The target is a Peptidase M15A C-terminal domain-containing protein from Pseudomonadota.

Target sequence: MPLNWSDYPNFSAYEFACKCGQCNGRADMNPEFMAKLQELRNFVGPMRITSGFRCRNHPVEKNKKRPGAHSLGLAADIVPLKARRYDLLTTISDMRFKGIGVAKTFIHIDEGHPYAYRPASWSY

Starting nanobody, numbered sequentially along its chain: EVQLVESGGGLVQAGGSLRLSCAASGRTSSISIVGWFRQAPGKERTFVARISRSYDLTYYADSVKGRFTISRDNAKNTVYLQMNSLKPEDTAIYYCAARLFNSNDWNYGYWGQGTQVTVSS

The two are predicted to dock like this:
Amino acid sequence: MPLNWSDYPNFSAYEFACKCGQCNGRADMNPEFMAKLQELRNFVGPMRITSGFRCRNHPVEKNKKRPGAHSLGLAADIVPLKARRYDLLTTISDMRFKGIGVAKTFIHIDEGHPYAYRPASWSY
Amino acid sequence: EVQLVESGGGLVQAGGSLRLSCAASGRTSSISIVGWFRQAPGKERTFVARISRSYDLTYYADSVKGRFTISRDNAKNTVYLQMNSLKPEDTAIYYCAARLFNSNDWNYGYWGQGTQVTVSS
């Protein structure tokens, strides 16, 4: 079912659009993930989405045998605009997001996918 | 539309405890976050603590960590602030405030009238 973006007034489809250049900017996010992300945003404050949906043609995804969490619409890479990174990370953990990736400039969160061990955390 | 009413304020000696209540009525199922704020005489209103309706998320200002505990009873539509090890610096009017799930802004849209807490040395 297509996502109804009016249910998420602090987010837009553009923010989550695939950046592969071949799929016309698909933003096929999972509604349950988006509701959980909205709860996170309500608690920690505004955030920038640096990556959302990735179709199977996306450079990161095209060499995988199976879709990752971004290809299932179950992941987002985020940067807090007001909260400290520490407080974002603690809140993500308290909400029990299944995947937590820590990069220098962003935090990856996901709700898992069938082909990876979760819960898990990692660095880039 | 949401209404919030604080109670439980009063006079207490330093080192003592008080429990504040924030009772919500109206469209309470739309509430996402309840926060406590305080305003000391002549000072700006400042954040104390917040709690989410879902996931039991809590967050505290550094000045109250370890001494204050925020909690909720969703069946009673009430949020509590347990204040222990009170200091004279905690003297203020305490306000509860609510943010709705689909709010278009970050700010709290509904506020109670406040309850006075006075901590004597």

All structures and binding outcomes here are computed predictions, not measurements.

## Candidate 1

Q: Would N104R with D105G hurt the binder's grip on the target?

A: No, it is predicted to improve it. In CDR3, N104 only grazes target P9 and N10, whereas R104 rests against P9. D105 has no stable partner, but the G105 backbone hydrogen-bonds to target N10 and R41. Either swap could be responsible, and both enter the incumbent, the best design so far.

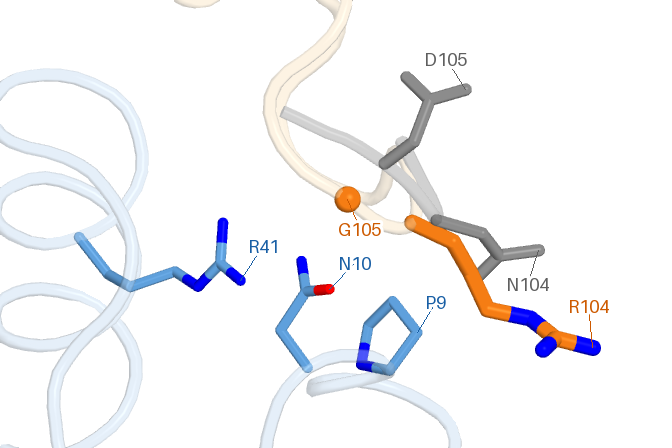
N104R and D105G, with old side chains gray, new ones orange, and target P9, N10 and R41 blue. In every panel, a dashed line is a polar contact in that particular model; the description keeps to bonds found in a majority of the models.

## Candidate 2

Q: What is the call on R53W, R104T and G105D: keep, cut or indifferent?

A: Indifferent; predicted binding is flat, so the incumbent stays. Position 53 remains unengaged. D105 gives up glycine's hydrogen bonds, while T104 still touches target P9 and adds a backbone bond to N10, perhaps compensating.

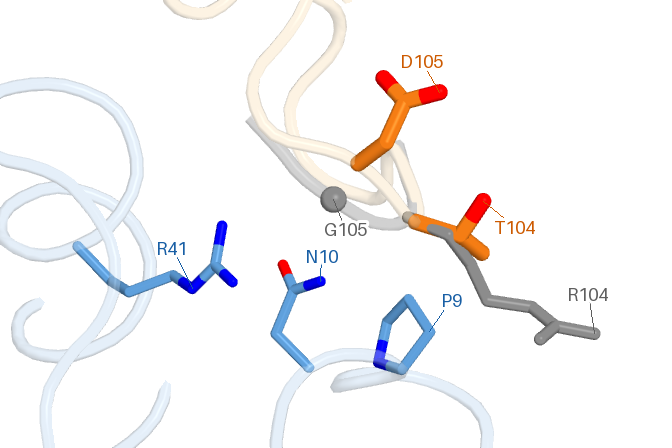
R104T and G105D beside target P9, N10 and R41.

## Candidate 3

Q: Would S52Y with Y59N bind more weakly than the incumbent, or more strongly?

A: Far more weakly, the prediction says. In CDR2, S52 and Y59 both touch target F43, and Y59 hydrogen-bonds to target D87. The candidate cannot be placed reliably, so crowding at 52 and lost aromatic contact at 59 are only inferences.

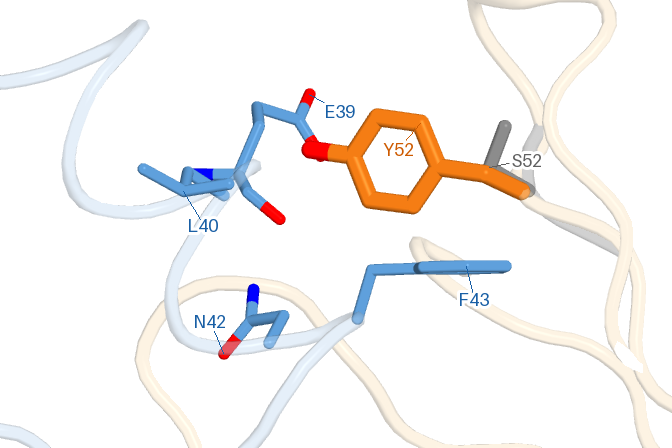
S52Y laid onto the earlier pose, near target E39, N42 and F43.

## Candidate 4

Q: Is binding lost with I33V, N102T and S103A?

A: No, it is predicted to be preserved, and the incumbent stays. In CDR1, the smaller V33 still reaches target N42 and F43. CDR3 loosens against target P9 and N10, and binder F101 loses its backbone bond to N42, at no apparent net cost.

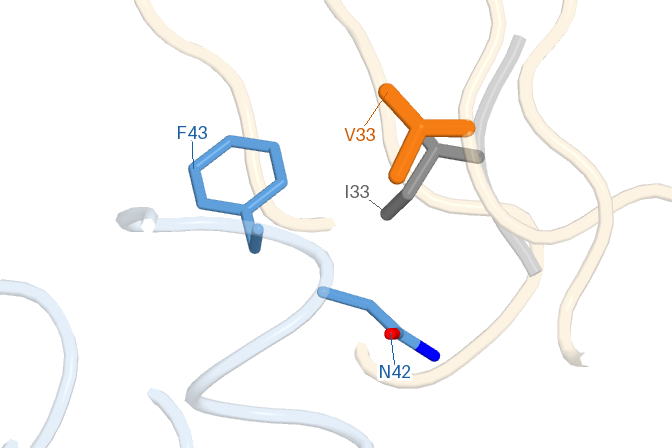
I33V beside target N42 and F43.

## Candidate 5

Q: Do I33V and S52T disrupt association with the target?

A: Yes, predicted association suffers badly, and no dependable bound arrangement emerges. Since I33V is tolerated in candidate 4, suspicion falls on S52T. Serine sits against target F43, where even threonine's extra methyl group may not fit.

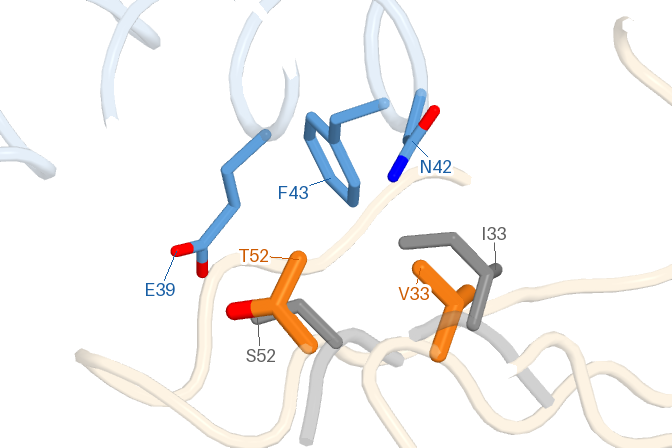
I33V and S52T near target E39, N42 and F43.

## Candidate 6

Q: Would T58I with N102W hurt the binder's grip?

A: Yes, binding is expected to weaken. Position 58 skims target F43 either way. N102 lies against target P9, but W102 meets target D7 instead, and binder F101 leaves target A35. The bulky ring may displace CDR3.

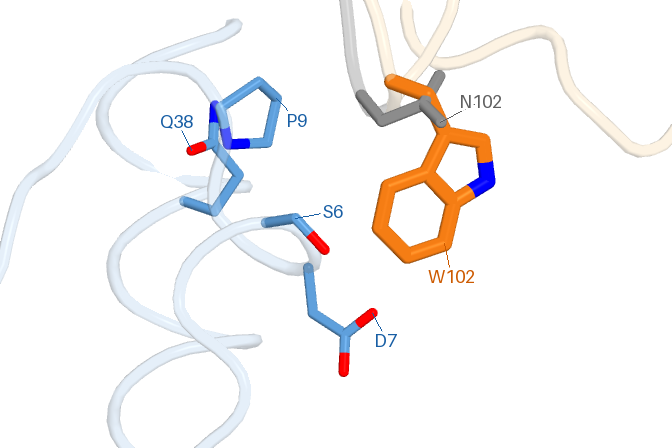
N102W near target D7, P9 and Q38.

## Candidate 7

Q: Keep, cut or indifferent on R99K, R104K and G105D?

A: Indifferent; computed binding is level, and the incumbent stands. Both lysines retain positive charge: K99 hydrogen-bonds to the target N42 backbone, and K104 still touches target P9. Glycine's bonds to target N10 and R41 vanish, again suggesting they are dispensable.

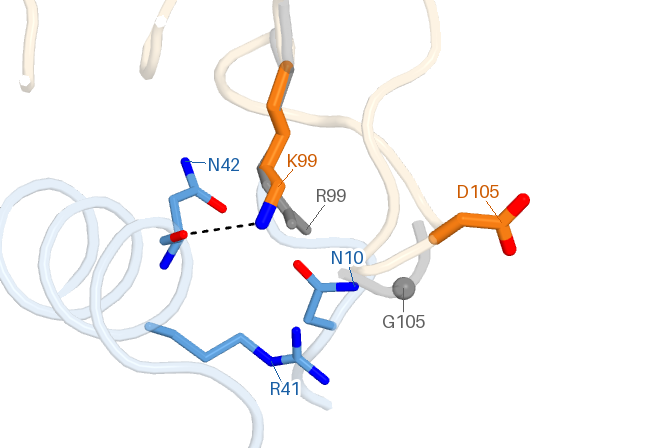
R99K and G105D beside target N10, R41 and N42.

## Candidate 8

Q: Would L57Y with Y59F make binding weaker or stronger?

A: Much weaker, by prediction, with no trustworthy placement. Binder L57 nestles among target F43, T91, D94 and M95, where tyrosine may be too large. F59 also lacks the hydroxyl that bonds to target D87. Either change could matter.

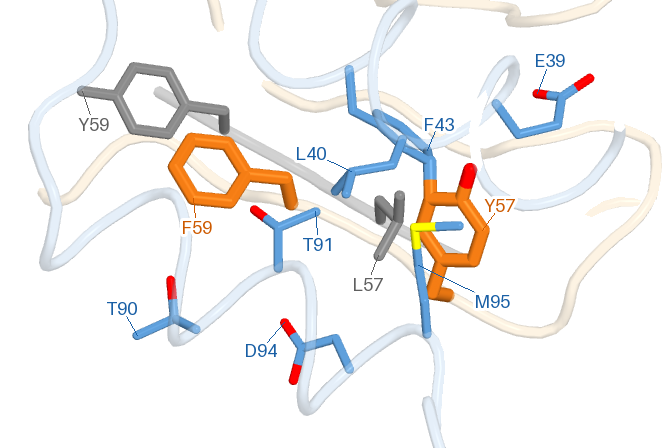
L57Y and Y59F near target F43, T91, D94 and M95.

## Candidate 9

Q: Is binding lost with T58A and R104D?

A: Yes, predicted binding declines sharply. Position 58 stays marginal. D104 trades contact with target P9 for a backbone bond to N10, while binder F101 loses target A35 and its bond to N42. Negative charge may suit 104 poorly, though T58A could contribute.

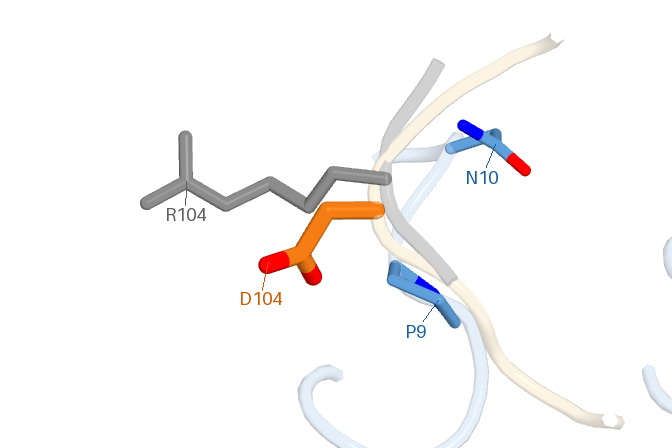
R104D beside target P9 and N10.

## Candidate 10

Q: Do R99M and S103A disrupt association?

A: No, modelled association is greatly promoted, and both swaps join the incumbent. Binder R99 puts a positive charge near target R41; neutral methionine still touches target N42 and plausibly relieves that repulsion. A103 keeps the backbone bond to target N10, which needs no serine hydroxyl. R99M is the likelier cause, though it is not tested alone.

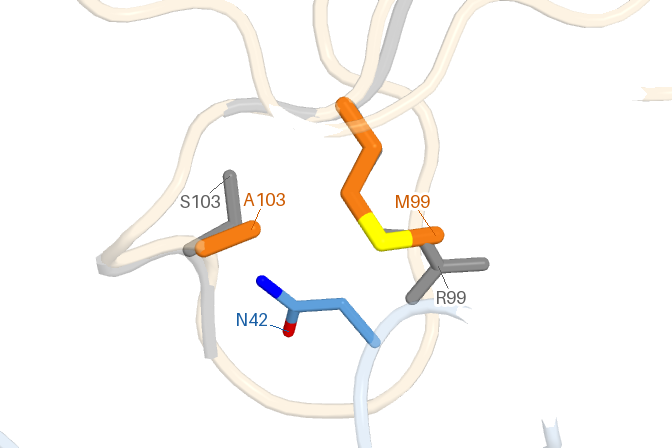
R99M and S103A, with target N42.

## Candidate 11

Q: Would I33V, I51V and D56P hurt the binder's grip?

A: No, they are predicted to improve it, and all three are carried forward. V33 retains target N42 and F43, V51 remains peripheral, and P56 just brushes target D94. These contacts explain little. Proline might stiffen CDR2, or removing an acid near D94 might help.

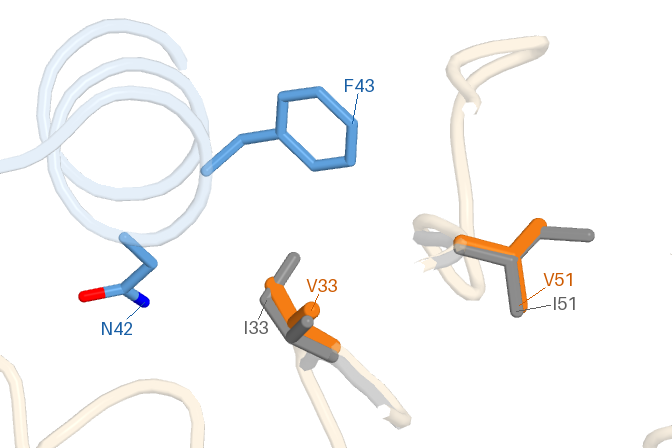
I33V and I51V near target N42 and F43.

## Candidate 12

Q: What is the call on R50V with F101N: keep, cut or indifferent?

A: Cut; predicted binding worsens. V50 cannot make arginine's hydrogen bond to the target F43 backbone. N101 keeps its backbone bonds but loses the ring's contact with A35, Q38 and E39 on the target helix. Both losses may count.

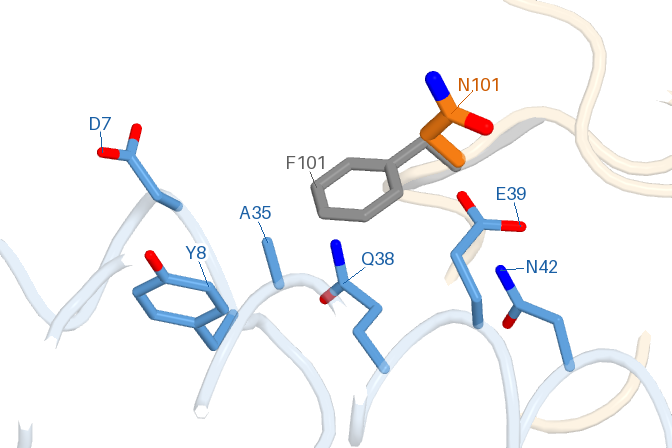
F101N beside target A35, Q38, E39 and N42.

## Candidate 13

Q: Would S54G with L57R bind more weakly than the incumbent, or more strongly?

A: Far more weakly is the expectation, and its bound position is uncertain. S54 hardly reaches target E39, whereas L57 sits against hydrophobic target F43 and M95. A long, charged arginine probably fits poorly there, though glycine could also loosen the loop.

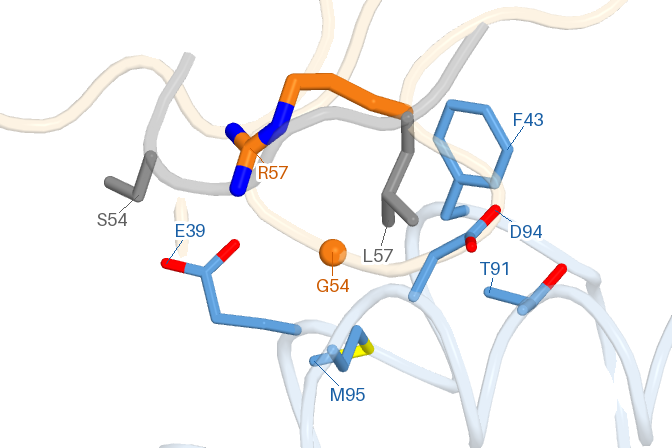
S54G and L57R laid onto the earlier pose, near target E39, F43, D94 and M95.

## Candidate 14

Q: Is binding lost with Y55Q and Y59N?

A: Yes, computed binding declines. Q55 gains a hydrogen bond to target E39 but loses K36. N59 no longer reaches target D87, and binder R50 loses its bond to target F43. New polar contacts apparently cannot replace the two tyrosines.

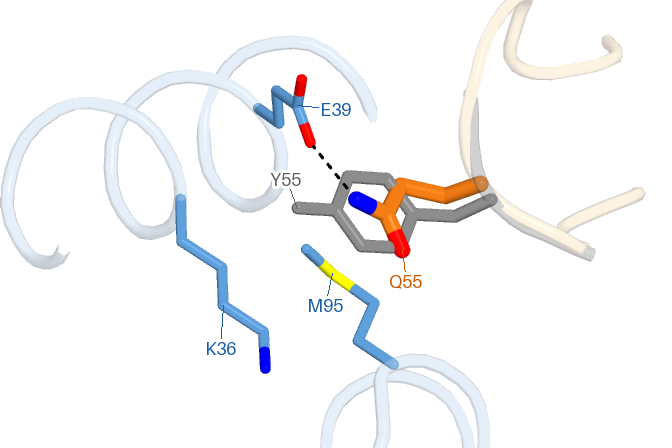
Y55Q beside target K36, E39 and M95.

## Candidate 15

Q: Do R50I and A103H disrupt association?

A: Yes, association is predicted to suffer. H103 keeps the backbone bond to target N10. I50 touches target F43 without hydrogen-bonding to it, echoing candidate 12 and suggesting that hydrophobic contact alone is insufficient at 50.

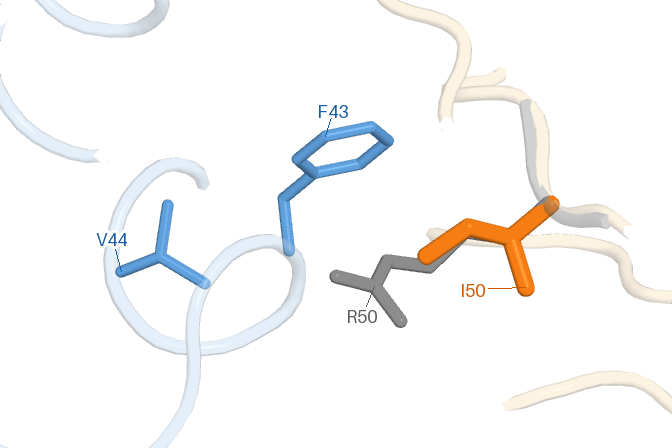
R50I beside target F43 and V44.

## Candidate 16

Q: Would L100Y with A103Y hurt the binder's grip?

A: Yes, modelled binding weakens. Y100 finds no lasting partner, and Y103 loses alanine's backbone bond to target N10. Binder F101 shifts from target A35 and Q38 toward P9, suggesting that the added rings rearrange CDR3.

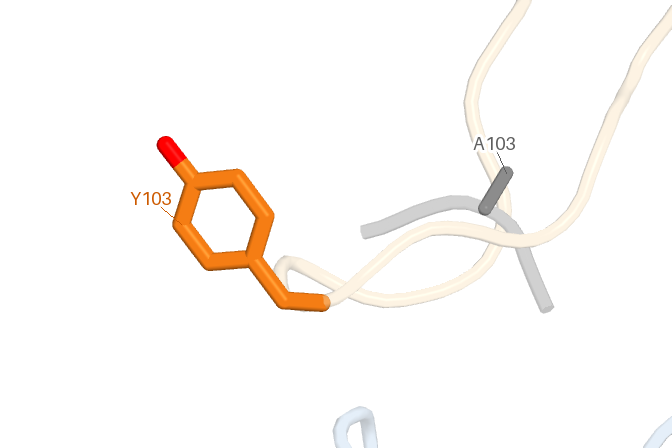
A103Y, with the old binder laid onto the new pose and no target residue close enough to draw.

## Candidate 17

Q: Keep, cut or indifferent on Y55P with L100F?

A: Cut; predicted binding is far worse, with no credible docked arrangement. L100 only skims target N42, but Y55 lies across target K36, E39 and M95. Proline removes that aromatic surface and may distort CDR2, making it the likelier culprit.

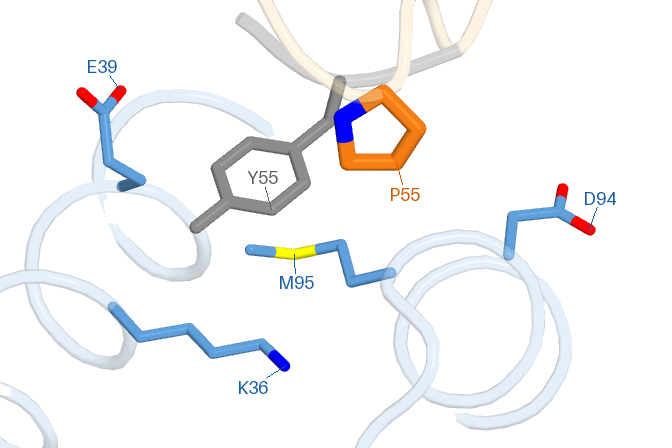
Y55P laid onto the earlier pose, near target K36, E39 and M95.

## Candidate 18

Q: Would L57F with Y59W make binding weaker or stronger?

A: Much weaker, by prediction. Both larger residues keep the same target neighbours, including F43, but W59 lacks tyrosine's hydrogen bond to target D87. That may not explain so large a drop, and crowding could contribute.

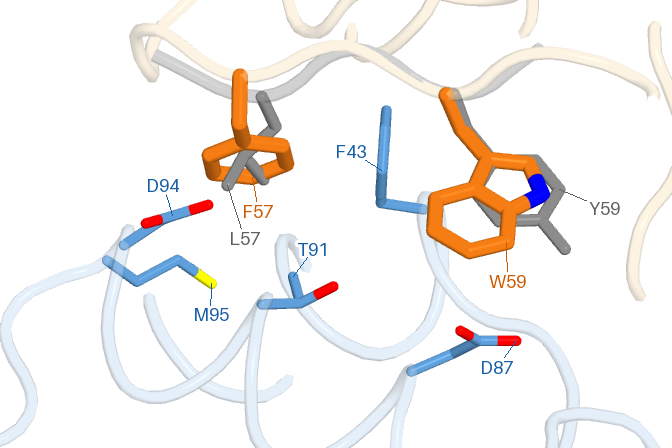
L57F and Y59W near target F43, D87, T91 and M95.

## What the target wants

The best design is candidate 11, carrying I33V, I51V, D56P, R99M, S103A, N104R and D105G. It is predicted to bind far better than the start, with a confidently modelled interface.

Final sequence: EVQLVESGGGLVQAGGSLRLSCAASGRTSSISVVGWFRQAPGKERTFVARVSRSYPLTYYADSVKGRFTISRDNAKNTVYLQMNSLKPEDTAIYYCAAMLFNARGWNYGYWGQGTQVTVSS

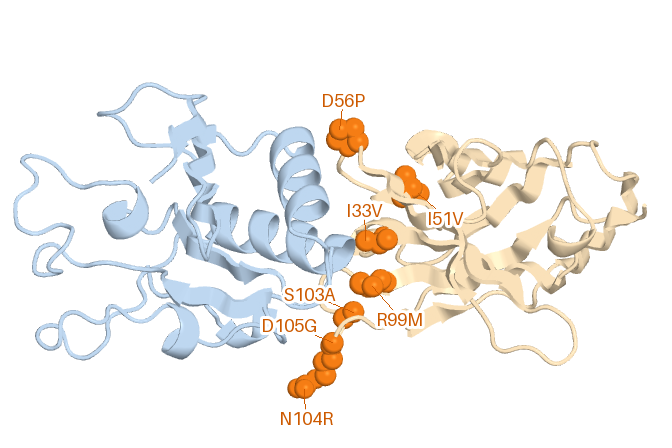
The final complex, with the target pale blue, the binder pale orange and changed side chains as orange spheres.

The predictions favor a closely fitted CDR2 around target F43: R50 to hydrogen-bond to its backbone, a small S52, a medium-sized hydrophobic L57, and Y59 with a hydroxyl for target D87. Binder Y55 adds an aromatic surface over target K36, E39 and M95. In CDR1, S32 hydrogen-bonds to target E39 and N42, and position 33 accepts valine or isoleucine.

In CDR3, they favor neutral M99 against target N42, aromatic F101 along the helix, and W106 over target V44, G45 and P46. Small residues at 103 keep a backbone bond to target N10, while 104 and 105 allow some variety.

Since swaps are tested together, the warnings are inferences: avoid extra bulk at binder positions 52, 57, 102 and 103, an acid at 104, and replacing R50, Y55, Y59 or F101.